Interviewer: The target is a DUF4333 domain-containing protein from Acaryochloris marina, and the binder is an antibody Fv.

Target: MEADIASYFLADTGIEVKFVACPEDVEYKDDNGFSCDLETVDGKKIKISAVVDADADQVSWEVKTGLLSSIKLEQIIKEEFNSSESISVKPDCGSTDIIAYQGDLIKCTVLNSENQKGIVQLVVTDNHGGVRLQDLSSVKWQT

Starting design: VH: EVQLLESGGGLVQPGGSLRLSCAASGFNLRYYAMAWVRQAPGKGLEWVSLLRANRREKYYADSVKGRFTISRDNSKNTLFLQMNRLRVEDTAVYFCVRVKDLVLHYMDLWGRGTLVTVSS VL: DIQMTQSPSTLSASVGDRVTMTCRASQTLYGDLAWYQQKPGKAPKLLIYQADVLQSGIPSRFSGSGSGTEFTLTISSLQPDDVATYYCQQYKELYTFGLGTKVEIK

Folding the sequences together gives this model.
């Protein structure tokens, strides 16, 4: 159970898992719901929402909060630069998905059409993937 | 080999029932959200139902709510669609679909489809 | 409910031509858009997800672009194997498909 969750989480998100800890005394009654704790190698924590599947002698699970797609964040940055600054950028928020909660700061790099690098900061506004970008006109481009 | 194979389609009268099956191979169904998408003859694609990976959350298009039930048996690696009170407008090829990614939920793997014909 | 409008409904081009088709959403998608290819009598196949990310195994002549409510699928050099109907699909709020663009060779 824990090993399977860790393997699929890594494969899907790219995030290295230190461990997954589920309750030891889970009653194998169909549709019984419980939470597991996942900790990453860099110390980030996320809840796994799990449900017993008694017919398969297995557990089904998902992540409901705290997981953001790096490629979705990149698309948001690209759209905001186009709409507010009328420039095209190539954003890079990393090669993995991101664990973040309301109030957390996320930094991504951007390249403009002249291959100059800038940094964009986003603030997580809720636990369901909402973000707010900094004022993009204030981004400083390397020379 | 990763694939989805639908079965259970056929001819049925209006008001009748059918149960579609979708056998998954090459991957474990219990880790994925799954969906049904249909295509009426000569028409476009229409989403029908979604079953979340934890099996607690089921979603249906308005056109099928109360008549269709999505479910799965993880021990058989099989997804189901129970279709009741069928109407002529339910005539379509029904595709079983795997939903990829814990966050983005796009449809990355499609079955071959099974034809359901509702006519008197 | 998010509505998806695709254009053109049918597109004819010669082998080697650059082909472009569009998809418009009734609200901002924040990039939650996919493109599918469906050949006659076959199941759809995913080409592009998140507006512009090419699915593994899809030829590089396919590309996606766009943002907000307007999105484009481009085939840089049309091949005979690309004769199909192409569907856009939003996945921001459940799922809605466009009506499709049928691509034909002249």
């Amino acid at each position: 159970m824990e090993a399977d969750i860790a393997s699929y989480f890594l494969a899907d998100t790219g995030i290295e898992v230190k461990f997954v800890a589920c309750p030891e005394d889970v009653e194998y009654k169909d549709d019984n719901g419980f939470s597991c704790d996942l900790e990453t190698v860099d110390g980030k924590k996320i809840k796994i929402s799990a449900v017993v599947d008694a017919d398969a002698d297995q557990v089904s699970w998902e992540v409901k909060t705290g997981l953001l797609s790096s490629i979705k964040l990149e698309q948001i940055i690209k759209e905001e630069f186009n709409s507010s600054e009328s420039i095209s950028v190539k954003p890079d928020c990393g090669s993995t998905d991101i664990i973040a909660y309301q109030g957390d700061l996320i930094k991504c790099t951007v390249l403009n059409s002249e291959n100059q690098k800038g940094i964009v900061q986003l603030v997580v506004t809720d636990n369901h993937g909402g973000v707010r970008l900094q004022d993009l006109s204030s981004v400083k481009w390397q020379t | 080999e990763v694939q989805l194979l639908e079965s259970g389609g056929g001819l049925v009268q209006p008001g009748g029932s059918l149960r579609l099956s979708c056998a998954a191979s090459g991957f474990n169904l219990r880790y994925y959200a799954m969906a049904w998408v249909r295509q009426a003859p000569g028409k476009g694609l229409e989403w029908v139902s979604l079953l979340r990976a934890n099996r607690r959350e089921k979603y249906y298009a308005d056109s099928v709510k109360g008549r269709f039930t999505i479910s799965r048996d993880n021990s058989k690696n099989t997804l189901f669609l129970q279709m009741n009170r069928l109407r002529v407008e339910d005539t379509a090829v029904y595709f079983c679909v795997r939903v990829k990614d814990l966050v983005l939920h796009y449809m990355d793997l499609w079955g071959r489809g099974t034809l359901v014909t509702v006519s008197s | 409910d998010i509505q998806m409008t695709q254009s053109p409904s049918t597109l004819s081009a010669s082998v080697g031509d650059r082909v472009t088709m569009t998809c418009r959403a009734s609200q901002t998608l924040y990039g939650d858009l996919a493109w599918y290819q469906q050949k006659p009598g076959k199941a759809p196949k995913l080409l592009i997800y998140q507006a512009d990310v090419l699915q593994s195994g899809i030829p590089s002549r396919f590309s996606g672009s766009g943002s907000g409510t307007e999105f484009t699928l481009t085939i840089s050099s049309l091949q005979p194997d690309d004769v199909a109907t192409y569907y856009c699909q939003q996945y921001k709020e459940l799922y809605t498909f466009g009506l499709g663009t049928k691509v034909e060779i002249k």

How does the antibody sit?

Designer: The heavy chain spans the target's helix around Tyr8 and strand around Trp61, while the light chain meets the helix bearing Lys72 and Glu79. H: and L: mark heavy and light chain residues, target residues have no prefix, and numbering is sequential along each chain. Structures and effects alike are computed, not measured, with each effect reflecting how a prediction model rates the interface. Each mutant is compared with the reference, the best design so far.

Interviewer: What happens with histidine in place of H:Tyr32?

Designer: That CDR-H1 tyrosine rests against Tyr8. The mutant is predicted to bind worse. It has no reliably modelled pose, so I can only suggest that histidine fits against Tyr8 less well.

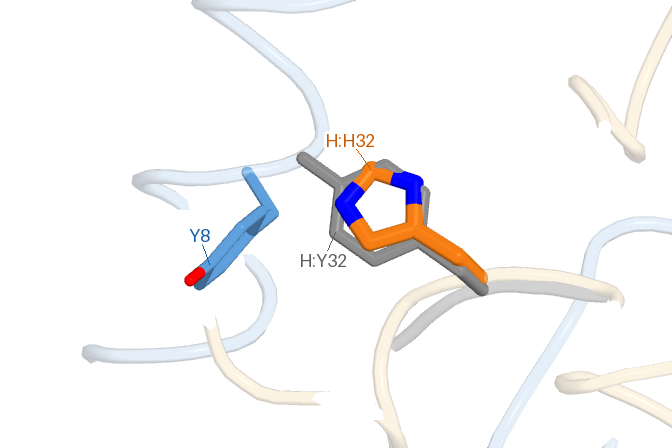
Histidine in place of H:Tyr32 near Tyr8, overlaid on the reference pose, with the old side chain gray, the new one orange and target residues blue. The close-ups each come from a single predicted structure, whose polar contacts are dashed; some don't hold up in repeat predictions, and the text doesn't count them.

Interviewer: And phenylalanine in place of H:Leu102?

Designer: This CDR-H3 leucine nestles among Phe9, Asp12, Trp61 and Leu67, and its backbone hydrogen-bonds to Asp12. The mutation is expected to reduce affinity sharply. No dependable pose emerges, but the ring may be too bulky for that space.

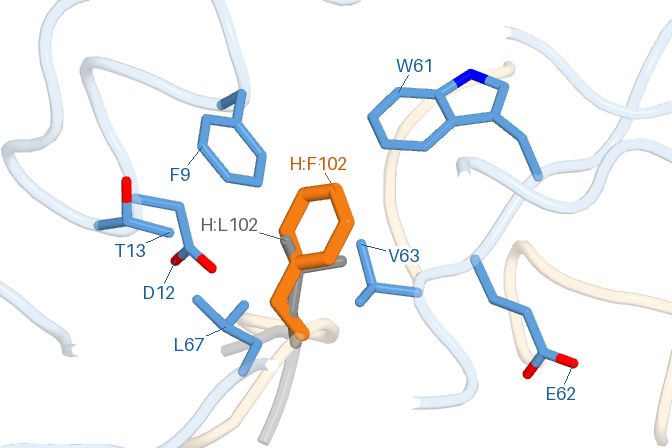
Phenylalanine in place of H:Leu102, with Phe9, Asp12, Trp61 and Leu67.

Interviewer: What about three together: valine in place of H:Ala53, tryptophan in place of L:Tyr30 and glutamate in place of L:Asp52?

Designer: The alanine, in CDR-H2, makes a backbone hydrogen bond to Ser60. The CDR-L1 tyrosine only grazes Lys72, Gln75, Ile76 and Glu79, and the CDR-L2 aspartate forms a salt bridge with Lys78. This mutant is predicted to bind better and becomes the reference.

Valine lies against Ser60 and Trp61, tryptophan covers Ile76, Glu79 and Glu80, and glutamate keeps the salt bridge, although H:Asn54 loses its hydrogen bond and packing with Glu62. Fuller packing elsewhere may explain the gain, but no single mutation can take the credit.

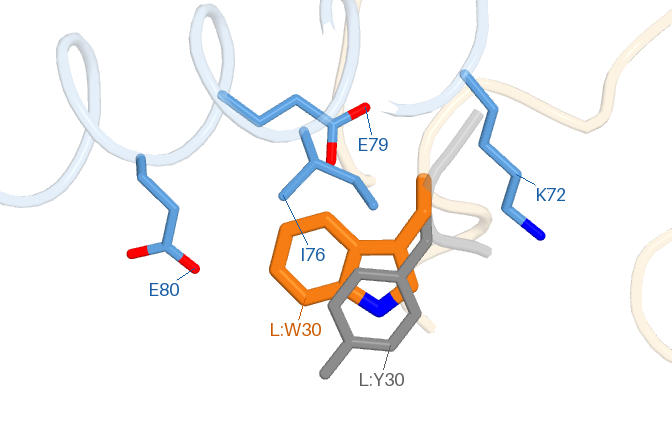
Tryptophan in place of L:Tyr30, with Lys72, Ile76, Glu79 and Glu80.

Interviewer: How does proline in place of H:Arg56 fare?

Designer: In the reference, this CDR-H2 arginine leans on Asp31 and forms a salt bridge with it. The mutant is predicted to bind far worse. Its pose is uncertain, but proline cannot donate a hydrogen bond to Asp31 and may distort the loop.

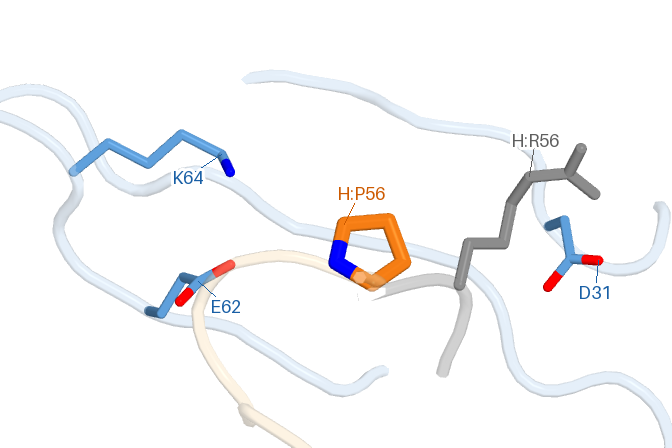
Proline in place of H:Arg56, overlaid on the reference pose, with Asp31, Glu62 and Lys64.

Interviewer: What does tryptophan in place of H:Tyr32 do?

Designer: The tyrosine still rests on Tyr8. A large drop in affinity is expected. Tryptophan keeps that contact, and H:Lys100 gains a hydrogen bond to the Ala11 backbone. However, H:Arg30 loses its salt bridge with Asp4, H:Tyr31 its packing with Tyr8, and H:Val53 its packing with Ser60. The larger ring probably shifts its neighbours, suggesting that this site is particular about shape.

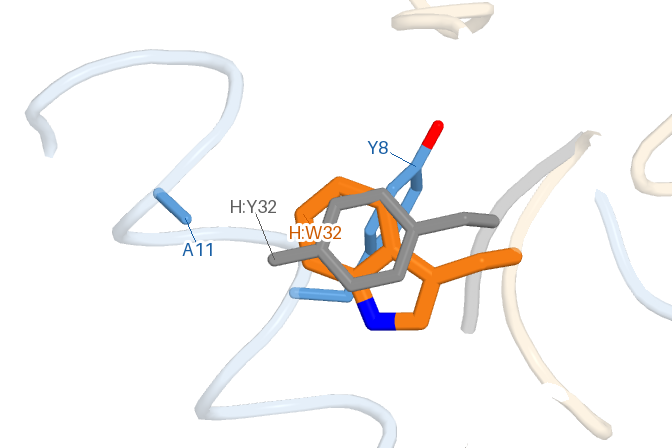
Tryptophan in place of H:Tyr32, with Tyr8 and Ala11, and the reference overlaid on the mutant's pose.

Interviewer: And serine in place of L:Gly31?

Designer: This CDR-L1 glycine hydrogen-bonds to Glu79 through its backbone. With serine, the antibody is predicted to bind much worse. There is no trustworthy pose to explain it, though the loop may need glycine's flexibility or small size.

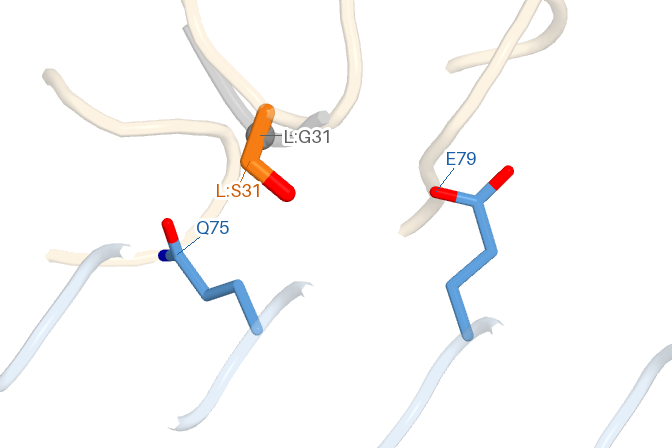
Serine in place of L:Gly31, with Gln75 and Glu79.

Interviewer: What about glutamate in place of H:Asp101?

Designer: This CDR-H3 aspartate has no consistent contact in the reference, though in the starting design it lies near Asp12 and Asp97. The mutation is expected to reduce affinity. Glutamate just brushes Asp12, and the salt bridge between H:Arg30 and Asp4 disappears. A longer side chain may bring like charges closer.

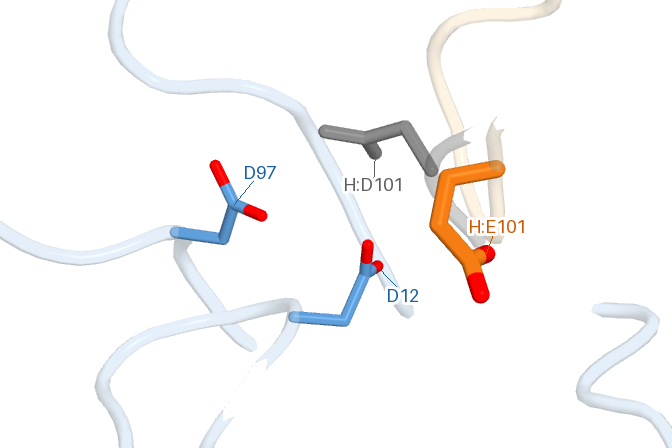
Glutamate in place of H:Asp101, with Asp12 and Asp97.

Interviewer: And serine in place of H:Asp101?

Designer: It replaces the same aspartate, which lacks a steady partner. This mutant is predicted to bind better, so serine is carried forward. It hardly reaches Asp12, so the likely benefit is the removal of a negative charge beside an acidic surface.

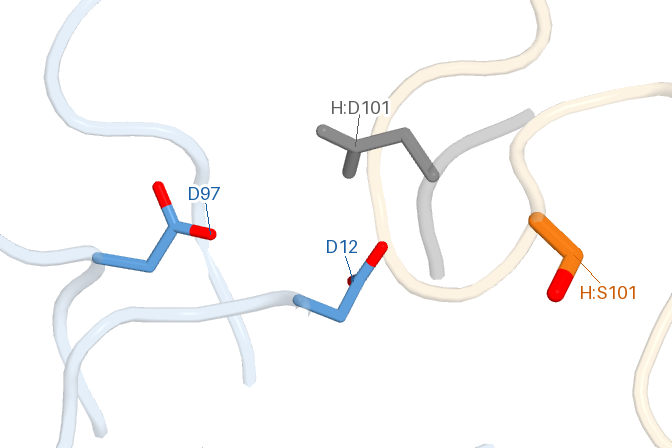
Serine in place of H:Asp101, with Asp12 and Asp97.

Interviewer: What comes of alanine in place of H:Arg56?

Designer: The arginine still pairs with Asp31. Predicted binding is worse. Alanine finds no lasting contact, and although H:Leu102 picks up Tyr8, that apparently does not make up for losing Asp31.

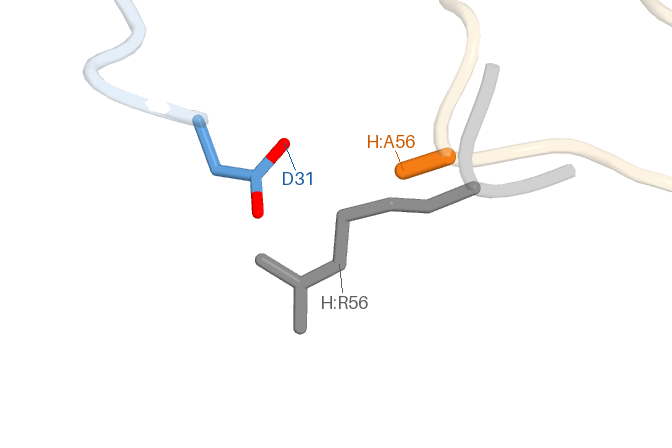
Alanine in place of H:Arg56, with Asp31.

Interviewer: And histidine in place of H:Arg56?

Designer: The same packing and salt bridge with Asp31 are at stake. Expected affinity is about unchanged, and the reference keeps arginine. Histidine sits against Asp31 and hydrogen-bonds to it, suggesting that a polar partner within reach can do without a full salt bridge.

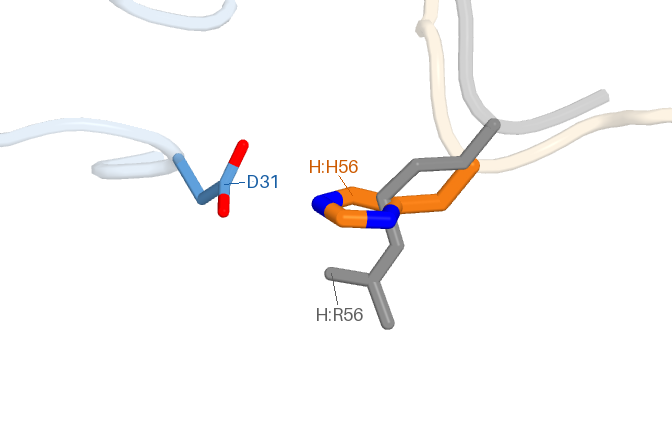
Histidine in place of H:Arg56, with Asp31.

Interviewer: How about arginine in place of H:Tyr31?

Designer: This CDR-H1 tyrosine hydrogen-bonds to Asp4 and lies against Tyr8 and Trp61. The mutant is predicted to bind worse. Arginine forms a salt bridge with Asp4 and retains Tyr8, but gives up Trp61. Aromatic packing seems to matter more here than the added charge pair.

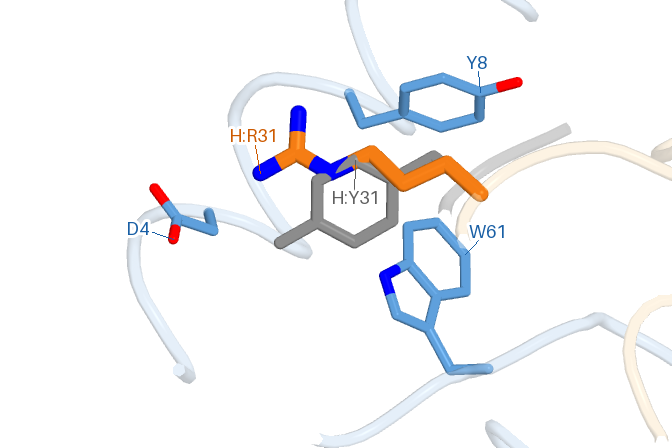
Arginine in place of H:Tyr31, with Asp4, Tyr8 and Trp61.

Interviewer: What happens with asparagine in place of L:Glu52?

Designer: The glutamate has a hydrogen bond to Gln75 and a salt bridge with Lys78. Replacing it is expected to reduce affinity. Asparagine only skims both residues, probably because it is shorter and uncharged.

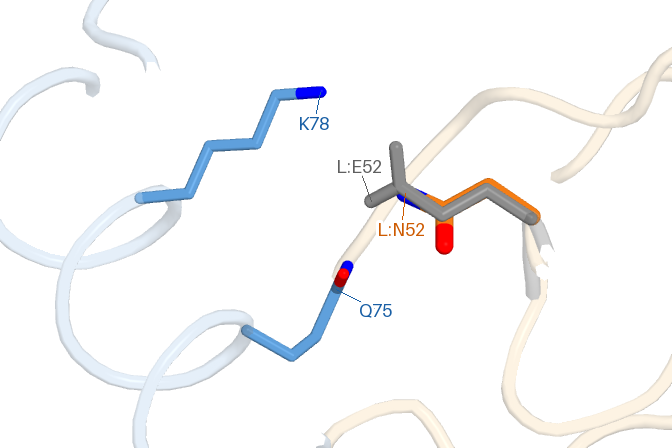
Asparagine in place of L:Glu52, with Gln75 and Lys78.

Interviewer: And arginine in place of H:Lys100?

Designer: This CDR-H3 lysine makes only glancing contact with Asp12. The mutant is predicted to bind about equally well, so lysine stays. Arginine's contact is just as faint, and L:Ser67 comes away from Glu79. Neither side chain appears to engage the target much.

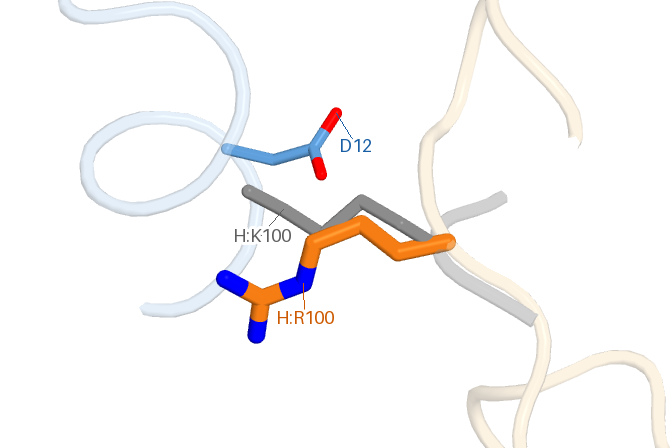
Arginine in place of H:Lys100, with Asp12.

Interviewer: What does isoleucine in place of H:Asn54 do?

Designer: This CDR-H2 asparagine now only grazes Val51 and Glu62. Affinity is expected to fall. Isoleucine presses against Val51, Ser60 and Glu62, and H:Leu102 gains Tyr8, but H:Arg56 loses its packing with Asp31. That loss, or covering charged Glu62 with a nonpolar group, may outweigh the extra contact.

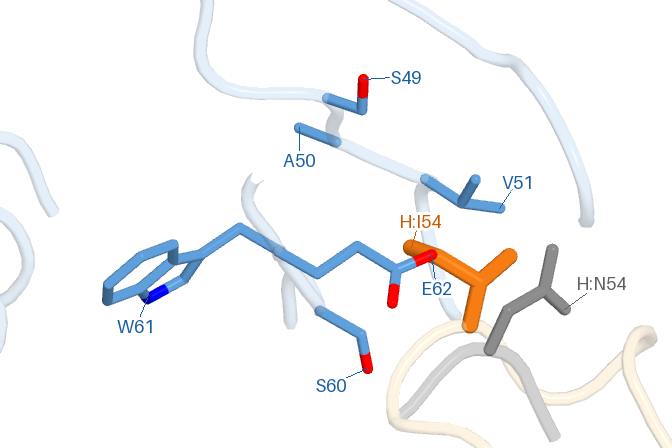
Isoleucine in place of H:Asn54, with Val51, Ser60, Trp61 and Glu62.

Interviewer: How does histidine in place of L:Trp30 fare?

Designer: The tryptophan rests on Ile76 and Glu79. This mutation is expected to enhance affinity and joins the reference. Histidine keeps both contacts, adds Lys72, and hydrogen-bonds to Glu79 through both backbone and side chain. L:Thr28 also meets Glu79, while L:Ser67 leaves it and L:Val53 leaves Ile71. A compact polar ring plausibly suits this charged stretch of helix.

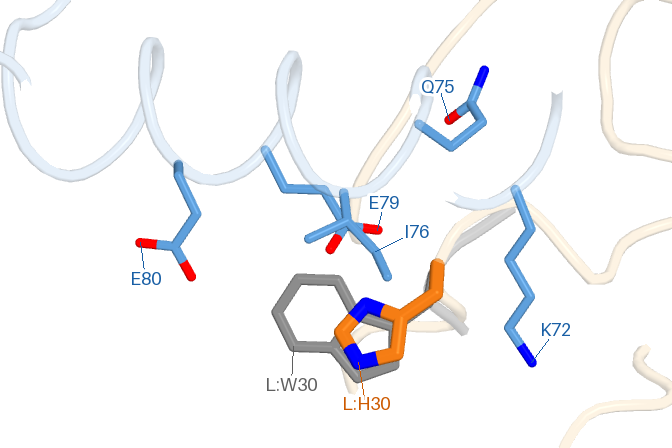
Histidine in place of L:Trp30, with Lys72, Ile76 and Glu79.

Interviewer: Which design comes out best overall?

Designer: That mutant, which is predicted to bind far better than the starting design. It carries H:Val53, H:Ser101, L:His30 and L:Glu52.

Final design: VH: EVQLLESGGGLVQPGGSLRLSCAASGFNLRYYAMAWVRQAPGKGLEWVSLLRVNRREKYYADSVKGRFTISRDNSKNTLFLQMNRLRVEDTAVYFCVRVKSLVLHYMDLWGRGTLVTVSS VL: DIQMTQSPSTLSASVGDRVTMTCRASQTLHGDLAWYQQKPGKAPKLLIYQAEVLQSGIPSRFSGSGSGTEFTLTISSLQPDDVATYYCQQYKELYTFGLGTKVEIK

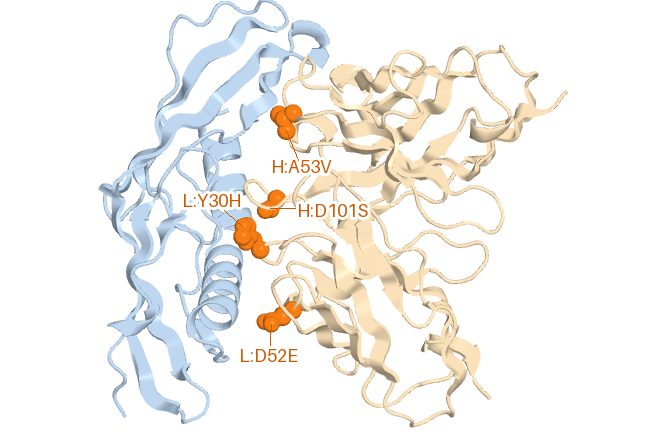
The whole final complex, with the target pale blue, the binder pale orange and side chains that differ from the start as orange spheres.

Interviewer: So what does this target want from a binder?

Designer: Around Tyr8, Phe9 and Trp61, the predictions favor closely fitted packing from H:Tyr31, H:Tyr32 and H:Leu102. H:Val53 sits there too, though its own contribution is not isolated. Asp31 prefers a hydrogen-bond donor that reaches it, such as H:Arg56 or histidine, beside the salt bridges of H:Arg55. Near Asp12, small, neutral H:Ser101 is favored over either acid.

Along the other helix, the predictions favor a polar ring at L:His30 for Glu79, no side chain at L:Gly31, and an acid at L:Glu52 for Lys78, while L:Asp32 pairs with Lys72.

They argue against swapping the rings of H:Tyr31 or H:Tyr32 for the residues tried, enlarging H:Leu102 to phenylalanine, putting proline or alanine in place of H:Arg56, and putting isoleucine in place of H:Asn54. On this largely acidic surface, they reward matching shape and charge more than simply adding contact.